What a nanobody needs to hold a helical repressor surface

How does a nanobody grip a surface made mostly of helices, where small greasy patches sit beside polar side chains and a lone acid? Greasy contacts want close-fitting apolar side chains, while the polar groups want hydrogen-bonding partners. The target here is the biofilm growth-associated repressor from Kiritimatiellales, possibly one domain of it. Every structure and every outcome below is computed; nothing has been measured at the bench.

Target sequence: MLIPMATKQTECALDKMAPEFVGQAADMLRLLAHPARLRIVDALNSMGELSVHAITEHLDIAQAATSQHLNQMRRVGLVKAERRGKEVWYSIADARPIALLNCLCNCCERNE

Starting nanobody sequence: QVQLVESGGGLVQTGGSLRLSCAASGRTSNIYGMGWFRQAPGKEREFVSSISKMLGLTFYANSVKGRFTISRDNAKNTVYLQMNSLKAEDTAVYYCAARVLVLDSAGNYYIDTYWGQGTQVTVSS

The predicted pose of the binder on its target:
């Protein structure tokens, strides 16, 4: 039985992915399999955008290490950077891997 | 899609405390963070505090650090703002905000911000 859930409820990203896009999403998820990068994503999802300094304050690691993570995430298109005066600000550039993680999290949360 | 209802505002004396609540309803599984902004008369809306969904990371504006505490009850989809040591400058309308994952009609995912109606906090001497 097909249930027309796409317009009324939380959508699972897997239902909408072409096979070649799944490979791209898998590469981004592999990059996200790191505690610091998950914290960065969680912070950016919550705040929308943050300076490198603000991100670093929440990671409890050196700013150089934070910048290395952000650069790797930028290179794969997960985040984007914008210089604003003396600081560089980051935001999520591609929400598709995050939508995939949301699908997995929602499946786990159904153990209520 | 997501509705936010604030409560707990009111009149309080300088040095006093208030606790604001924001209950989310609707498609709450797509919420990635909740928080508070405030707007005093004649001023722009400013960030106060937020808490993230996955790890519970908390963020505070410098003007409220040490005095305000954000917390959440995930079972109730509710966030709280405990406001202590209130000052006249804290007088404002406080708005709940939620960061929500949205899928648009073109199939694009993005994160958008949803707002509550606001609750008045007035701090008098």
């Amino acid at each position: 039985m097909l249930i027309p859930m796409a317009t009324k409820q939380t959508e699972c990203a897997l239902d909408k992915m072409a096979p070649e896009f799944v490979g791209q999403a898998a590469d981004m998820l592999r990059l996200l399999a790191h505690p610091a990068r998950l914290r960065i994503v969680d912070a950016l999802n919550s705040m929308g955008e943050l300076s490198v300094h603000a991100i670093t304050e929440h990671l409890d690691i050196a700013q150089a290490a934070t910048s290395q993570h952000l650069n790797q995430m930028r290179r794969v298109g997960l985040v984007k950077a914008e210089r604003r005066g003396k600081e560089v600000w980051y935001s999520i550039a591609d929400a598709r891997p995050i939508a995939l993680l949301n699908c997995l999290c929602n499946c786990c949360e159904r153990n209520e | 899609q997501v509705q936010l209802v604030e409560s707990g505002g009111g009149l309080v004396q300088t040095g006093g405390s208030l606790r604001l609540s924001c209950a989310a309803s609707g498609r709450t599984s797509n919420i990635y963070g909740m928080g508070w902004f405030r707007q005093a008369p004649g001023k722009e809306r400013e960030f106060v505090s937020s808490i993230s969904k996955m790890l519970g990371l908390t963020f505070y504006a410098n003007s409220v650090k040490g005095r305000f505490t954000i917390s959440r009850d995930n079972a109730k989809n509710t966030v709280y703002l405990q406001m202590n040591s209130l000052k006249a400058e804290d007088t404002a309308v406080y708005y709940c905000a939620a960061r929500v994952l949205v899928l648009d009609s073109a199939g694009n995912y993005y994160i958008d911000t949803y707002w509550g109606q606001g609750t008045q906090v007035t701090v008098s001497s």

Residues are counted straight along each chain, not by an antibody numbering scheme. In the starting model, CDR2 of the binder lies along the target's Arg39, Asp42 and Ala43. Phe59 covers the target's Ala43, Met47 and His58, while Arg99 and Tyr32 reach its Asn45. Tyr109 rests near its Ala95 and Ala99. Each variant below is compared with the parent sequence, meaning the best design so far.

1. Q: Binder Gly33, in CDR1, lies at the edge of contact with the target's Ser46, and Leu103, in CDR3, just reaches its Lys16. With histidine in place of Gly33 and glutamine in place of Leu103, does predicted binding go down?
A: Yes, it is predicted to fall a long way, and the parent sequence stays. The model finds no dependable placement for the variant. Histidine is far bulkier than glycine and may crowd the interface, but the two replacements are not separated.

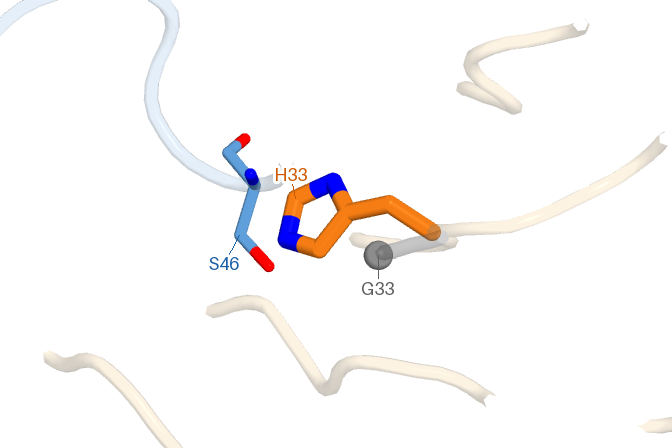
Histidine in place of Gly33, with the old side chain in gray, the new one in orange and the target's Ser46 in blue. Dashes in these pictures mark polar contacts in a single prediction; the text goes by what most predictions agree on, which may be fewer bonds.

2. Q: Binder Arg27, in CDR1, has no lasting contact with the target, while Ser52, in CDR2, hydrogen-bonds to the target's Asp42. What consequence do aspartate in place of Arg27 and isoleucine in place of Ser52 have for predicted binding?
A: Binding is predicted to become much weaker, so the parent sequence is kept. The docked arrangement is no longer reliable. Isoleucine cannot hydrogen-bond through its side chain, which may leave Asp42 unsatisfied, though the charge change at 27 could also matter.

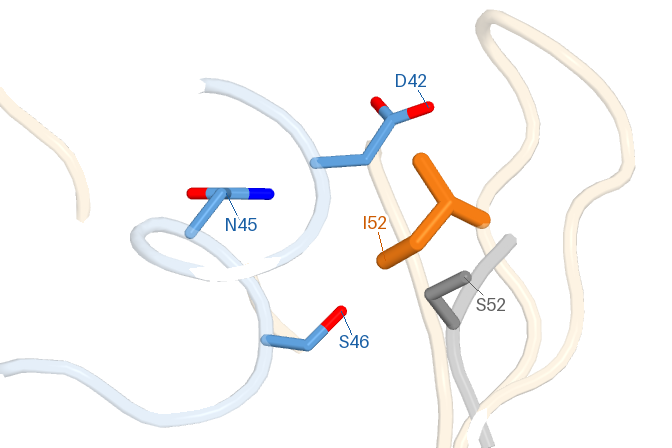
Isoleucine in place of Ser52, near the target's Asp42, Asn45 and Ser46.

3. Q: Arg27 is again without a steady partner, and binder Tyr109, in CDR3, lies against the target's Ala13, Ala95 and Ala99. How do glutamine in place of Arg27 and methionine in place of Tyr109 alter the predicted interaction?
A: They leave it about level, and the parent sequence stays. Gln27 still touches nothing steadily. Met109 now lies against the target's Arg96 and Ala99, so a flexible apolar side chain seems able to stand in for the aromatic ring.

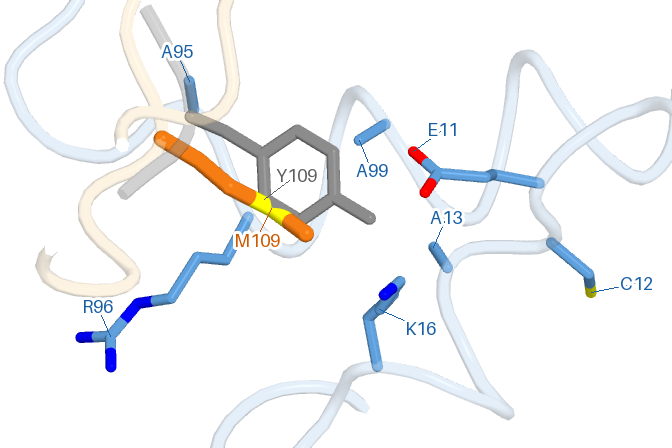
Methionine in place of Tyr109, near the target's Glu11, Cys12, Ala13, Lys16, Ala95, Arg96 and Ala99.

4. Q: Leu103 of the binder only grazes the target's Lys16. With alanine in its place, does predicted binding go down?
A: No, it is predicted to stay about level; the parent sequence is unchanged. Ala103 has no steady contact, and Leu57 loses its contact with the target's Asp42. Leu103 probably contributes little, having had so little contact to lose.

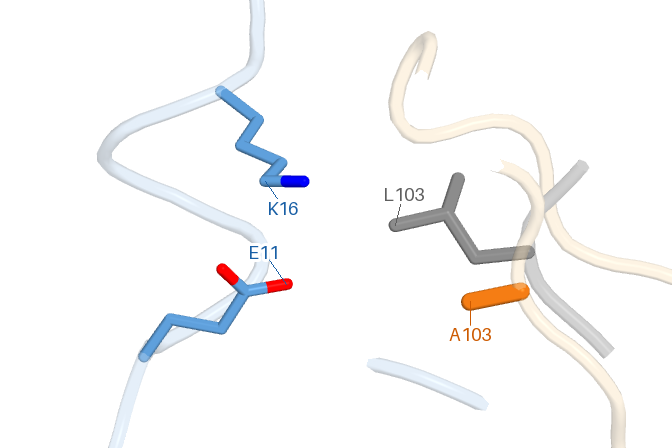
Alanine in place of Leu103, near the target's Glu11 and Lys16.

5. Q: Binder Asn30 brushes the target's Asn102, Phe59 covers its Ala43, Met47 and His58, and Arg99 hydrogen-bonds to the backbone of its Asn45 while resting on Ser46. What follows for predicted binding from tyrosine in place of Asn30, leucine in place of Phe59 and threonine in place of Arg99?
A: Binding is predicted to become much weaker, and the variant is dropped. Its pose cannot be trusted. Leucine lacks an aromatic ring and threonine is shorter than arginine, so both may cover less surface, but no single replacement can be blamed.

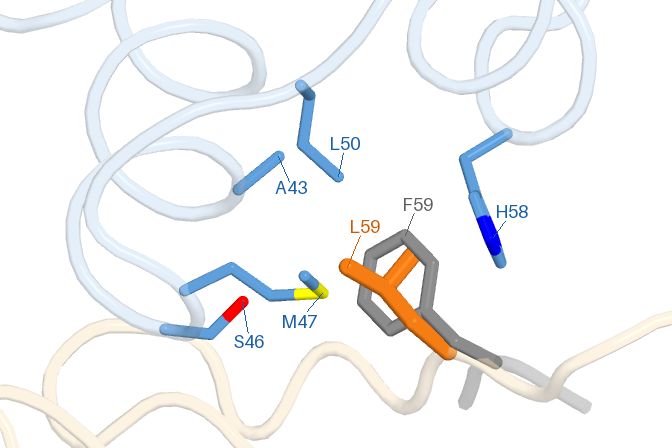
Leucine in place of Phe59, near the target's Ala43, Ser46, Met47, Leu50 and His58.

6. Q: Binder Met54 lies on the target's Asp42 and hydrogen-bonds to it through its backbone. Leu57 lies on Asp42 and Ala43, and Arg99 holds Asn45 and Ser46. How do lysine in place of Met54, asparagine in place of Leu57 and leucine in place of Arg99 alter the predicted interaction?
A: They diminish it severely, and the parent sequence stands. No trustworthy arrangement emerges. A positive lysine near Asp42 might look attractive, but asparagine is less greasy than leucine and Leu99 gives up arginine's polar reach. The three effects cannot be told apart.

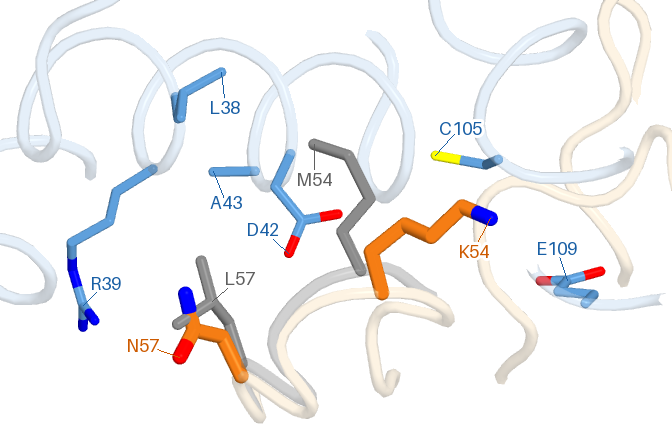
Lysine in place of Met54 and asparagine in place of Leu57, laid onto the earlier design's pose near the target's Leu38, Arg39, Asp42, Ala43, Cys105 and Glu109.

7. Q: Binder Tyr32 lies on the target's Asn45, Ile98 and Asn102 and hydrogen-bonds to Asn102; Phe59 and Arg99 hold the contacts already described. With phenylalanine in place of Tyr32, arginine in place of Phe59 and tyrosine in place of Arg99, does predicted binding go down?
A: Yes, steeply, so the parent sequence is retained. The model loses a convincing pose. Arginine places a charge where Phe59 had covered largely apolar surface, a plausible cost, though the three changes remain tangled together.

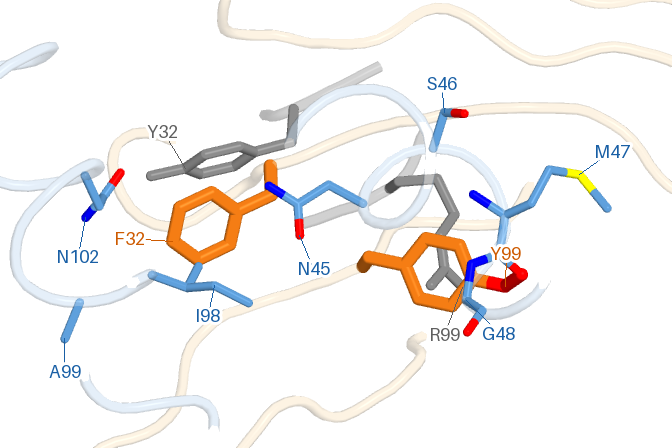
Phenylalanine in place of Tyr32 and tyrosine in place of Arg99, near the target's Asn45, Ser46, Met47, Gly48, Ile98, Ala99 and Asn102.

8. Q: Ser52 of the binder hydrogen-bonds to the target's Asp42 and rests against it. What consequence does histidine in its place, as the only replacement, have for predicted binding?
A: Binding is predicted to become much weaker, and serine remains in the parent sequence. The complex is no longer placed with confidence. Histidine is much larger than serine, so it may not fit this close to Asp42.

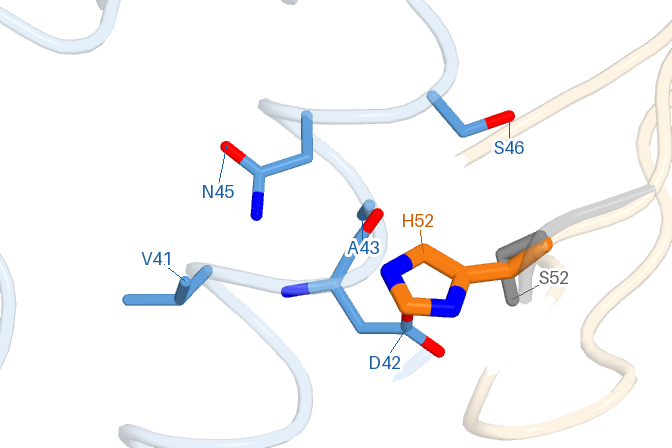
Histidine in place of Ser52, laid onto the earlier design's pose near the target's Val41, Asp42, Ala43, Asn45 and Ser46.

9. Q: Binder Ser50, in CDR2, just reaches the target's Ser46 and Met47, while Thr58 hydrogen-bonds through its backbone to the target's His58. How do asparagine in place of Ser50 and isoleucine in place of Thr58 alter the predicted interaction?
A: They enhance it, and both replacements join the parent sequence. Asn50 hydrogen-bonds to Ser46, at both its side chain and its backbone, and lies on Met47. Ile58 keeps the backbone bond, and the binder's Ile111 gains contact with Asn45. Asparagine's longer, polar side chain probably helps, though the pair was changed together.

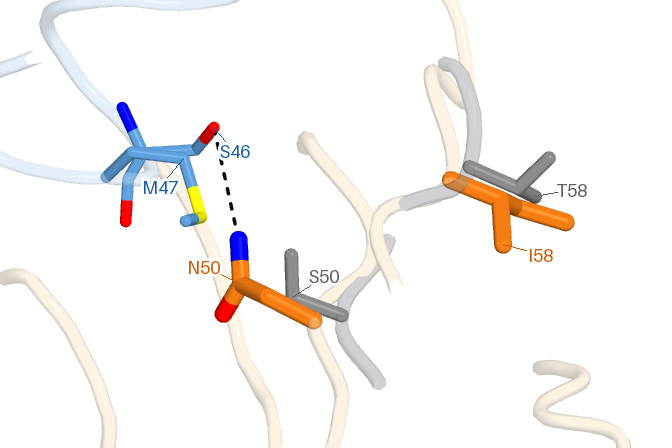
Asparagine in place of Ser50 and isoleucine in place of Thr58, near the target's Ser46 and Met47.

10. Q: In the new parent sequence, Phe59 covers the target's Ala43, Met47, Leu50 and His58, and Arg99 still holds Asn45 and Ser46. With asparagine in place of Phe59 and threonine in place of Arg99, does predicted binding go down?
A: Yes, by a large margin, and neither replacement is kept. Asn59 hydrogen-bonds to His58 but touches only Met47 besides. Thr99 bonds to the backbone of Ser46 instead of Asn45. The new polar bonds seem not to repay the lost apolar cover, though the two effects are mixed.

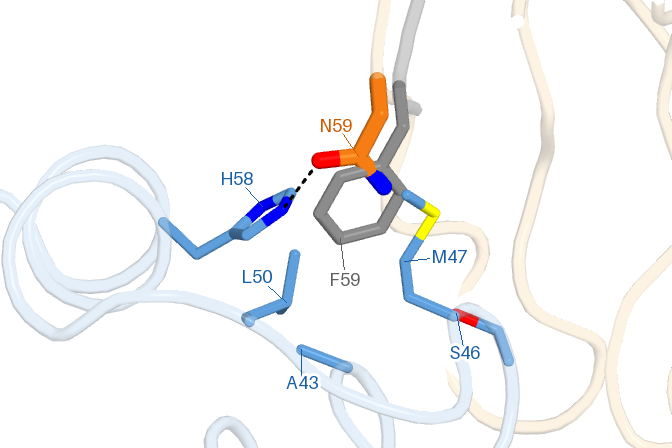
Asparagine in place of Phe59, near the target's Ala43, Ser46, Met47, Leu50 and His58.

11. Q: Ser52 bonds to the target's Asp42, and Tyr109 lies on Ala13, Ala95 and Ala99. What consequence do aspartate in place of Ser52 and phenylalanine in place of Tyr109 have for predicted binding?
A: Binding is predicted to become much weaker, leaving the parent sequence as it was. Phe109 keeps all three alanine contacts, but Asp52 sits close to Asp42, and the backbone bonds from Met54 and Leu55 to that acid disappear. Repulsion between two negative charges is the likely reason.

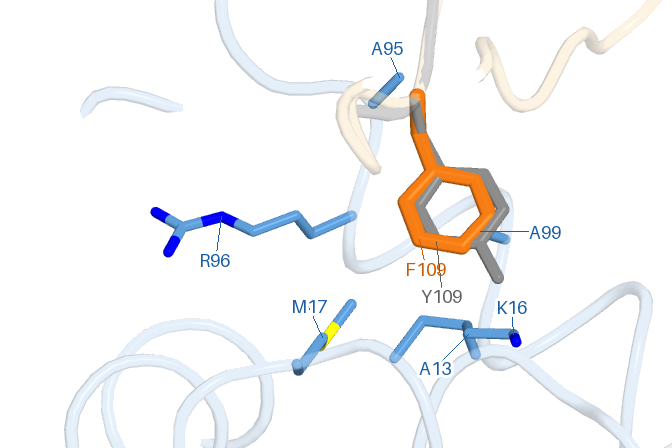
Phenylalanine in place of Tyr109, near the target's Ala13, Lys16, Met17, Ala95, Arg96 and Ala99.

12. Q: Asn50 bonds to the target's Ser46, Leu57 lies on Arg39, Asp42 and Ala43, and Arg99 bonds to the backbone of Asn45. How does glutamine in place of all three alter the predicted interaction?
A: It is diminished, and the parent sequence stays. Gln57 gains hydrogen bonds to Arg39, Asp42 and His58 but leaves Ala43. Gln50 keeps only the bond to Ser46's backbone, and Gln99 loses its bond to Asn45. Extra polar bonds at 57 evidently do not rescue the trio; which change costs most is unclear.

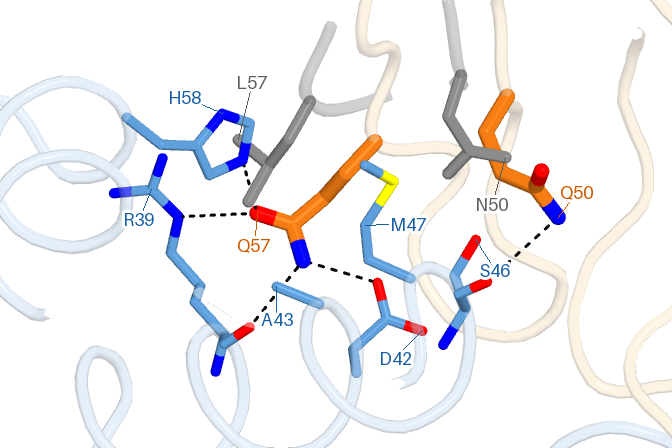
Glutamine in place of Leu57 and Asn50, near the target's Arg39, Asp42, Ala43, Ser46, Met47 and His58.

13. Q: Tyr32 lies on the target's Asn45, Ile98 and Asn102, with a hydrogen bond to Asn102. With glutamate in its place, does predicted binding go down?
A: No, it is predicted to go up, and Glu32 enters the parent sequence. It keeps the bond to Asn102 and the contact with Asn45, while the binder's Leu101 picks up Ile98. Asn30 loses a bond to Asn102, so the contacts alone do not explain the gain.

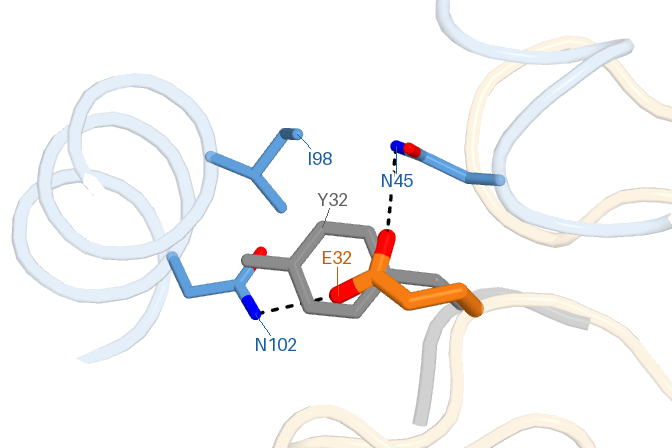
Glutamate in place of Tyr32, near the target's Asn45, Ile98 and Asn102.

14. Q: Glu32 now bonds to the target's Asn102, Leu55 lies on Arg39 and Asp42, and Leu57 on Arg39, Asp42 and Ala43. What consequence do leucine in place of Glu32, phenylalanine in place of Leu55 and isoleucine in place of Leu57 have for predicted binding?
A: Binding is predicted to become stronger, and all three are carried forward. Leu32 lies on Asn45 and Asn102 without the old bond, Phe55 adds Leu38, and Ile57 gives up Ala43. Ser29, through its backbone, and Lys53 gain bonds to Asn102. Phe55's larger apolar surface may help, but credit cannot be divided.

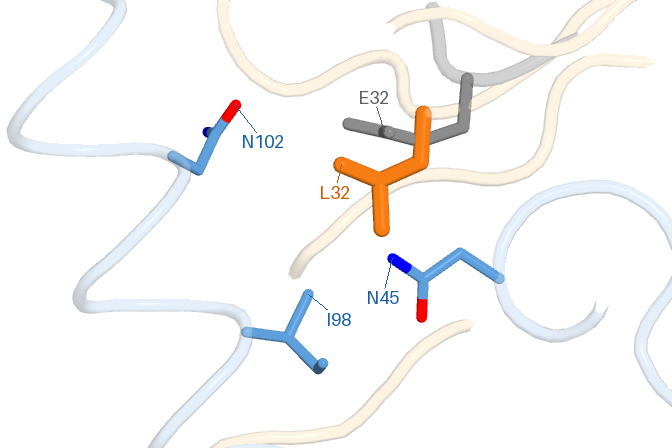
Leucine in place of Glu32, near the target's Asn45, Ile98 and Asn102.

15. Q: Gly33 sits near the target's Ser46, Lys53 bonds to Asn102, and Arg99 bonds to the backbone of Asn45. How do serine in place of Gly33, leucine in place of Lys53 and asparagine in place of Arg99 alter the predicted interaction?
A: They diminish it, and the parent sequence is unchanged. Ser33 touches Ser46 and Asn99 bonds to the backbones of Asn45 and Ser46, yet Leu53 loses Asn102 and Met54 loses its backbone bond to Asp42. Leucine's inability to replace lysine's polar contact may contribute, but the changes are not isolated.

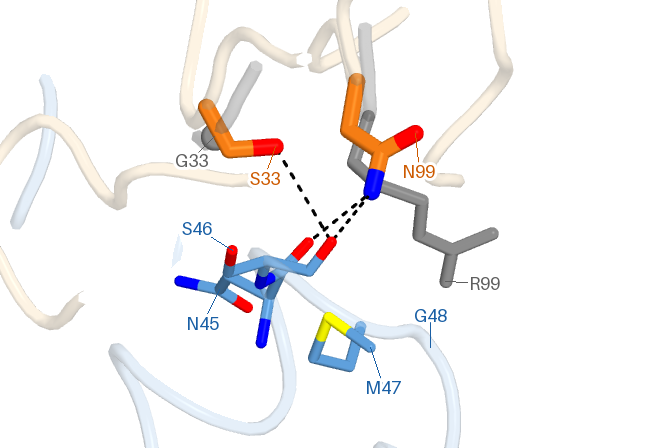
Asparagine in place of Arg99 and serine in place of Gly33, near the target's Asn45, Ser46, Met47 and Gly48.

16. Q: Tyr109 now lies on the target's Ala95, Arg96 and Ala99. With phenylalanine in its place, as the only replacement, does predicted binding go down?
A: No, it is predicted to stay about level, so tyrosine remains. Phe109 keeps those contacts and adds Met17. The tyrosine hydroxyl made no hydrogen bond to the target here, which probably explains why its loss costs little.

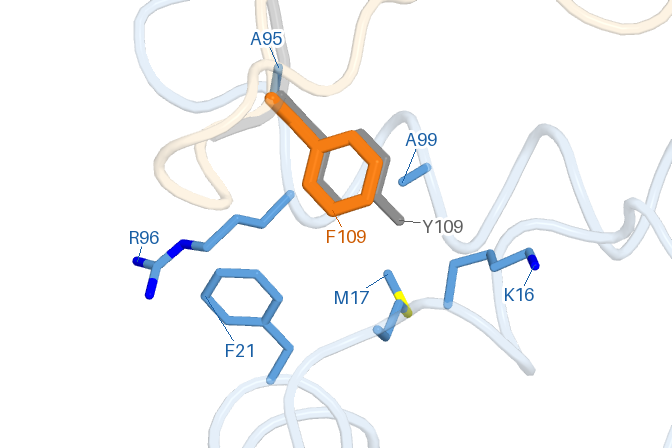
Phenylalanine in place of Tyr109, near the target's Lys16, Met17, Phe21, Ala95, Arg96 and Ala99.

17. Q: Ile58 of the binder is barely in reach of the target's His58. What consequence does threonine in its place have for predicted binding?
A: Almost none; binding is predicted to stay about level, and isoleucine is kept. Thr58 regains a backbone bond to His58, and Lys53 touches Cys105. The side chain at 58 seems to matter little in this setting.

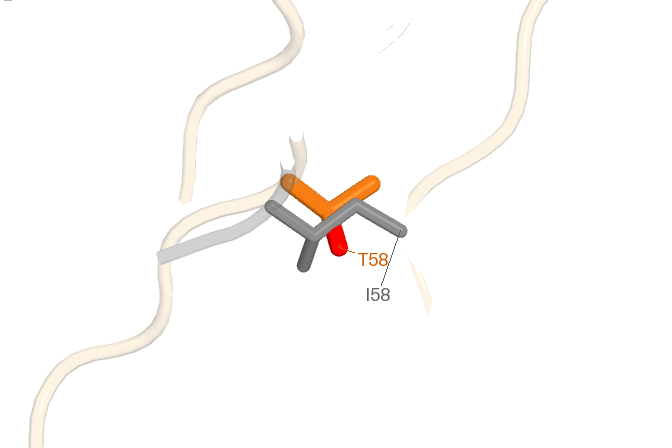
Threonine in place of Ile58, with no target residue close enough to be drawn.

The overall best is the variant from paragraph 14, predicted to bind far better than the starting design. It carries Leu32, Asn50, Phe55, Ile57 and Ile58.

Final nanobody sequence: QVQLVESGGGLVQTGGSLRLSCAASGRTSNILGMGWFRQAPGKEREFVSNISKMFGIIFYANSVKGRFTISRDNAKNTVYLQMNSLKAEDTAVYYCAARVLVLDSAGNYYIDTYWGQGTQVTVSS

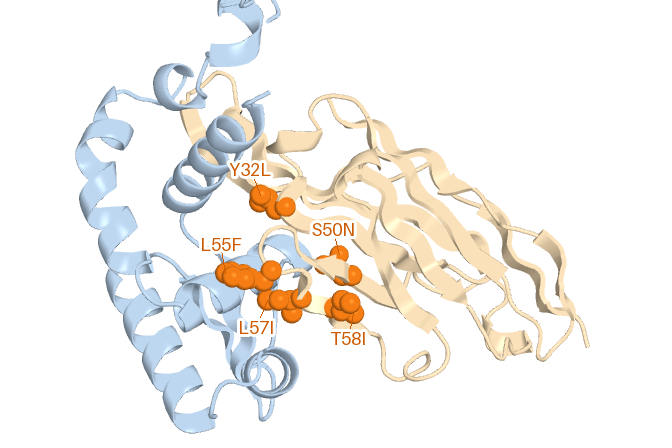
The whole final complex, with the target in pale blue, the binder in pale orange and the side chains that differ from the start as orange spheres.

What does this target want from a binder? The predictions favor a small, uncharged hydrogen-bonding residue at 52, beside the target's Asp42: histidine alone fails there, and isoleucine and aspartate fail in company. Asparagine at 50 suits Ser46 and Met47. At 55 and 57, apolar side chains fit the surface around Leu38, Arg39 and Asp42, while polar replacements at 57 appear only in losing groups.

Phe59 and Arg99 look worth keeping, the first for its broad apolar cover and the second for its hold on Asn45 and Ser46. That advice is tentative, since neither was ever changed alone. Position 32 is more open: glutamate improves on tyrosine, and leucine works alongside Phe55 and Ile57. Position 109 accepts tyrosine, phenylalanine or methionine, and 58 accepts threonine or isoleucine. The things to avoid are bulk or negative charge at 52 and, more cautiously, trading the apolar cover at 59 for polar or charged groups.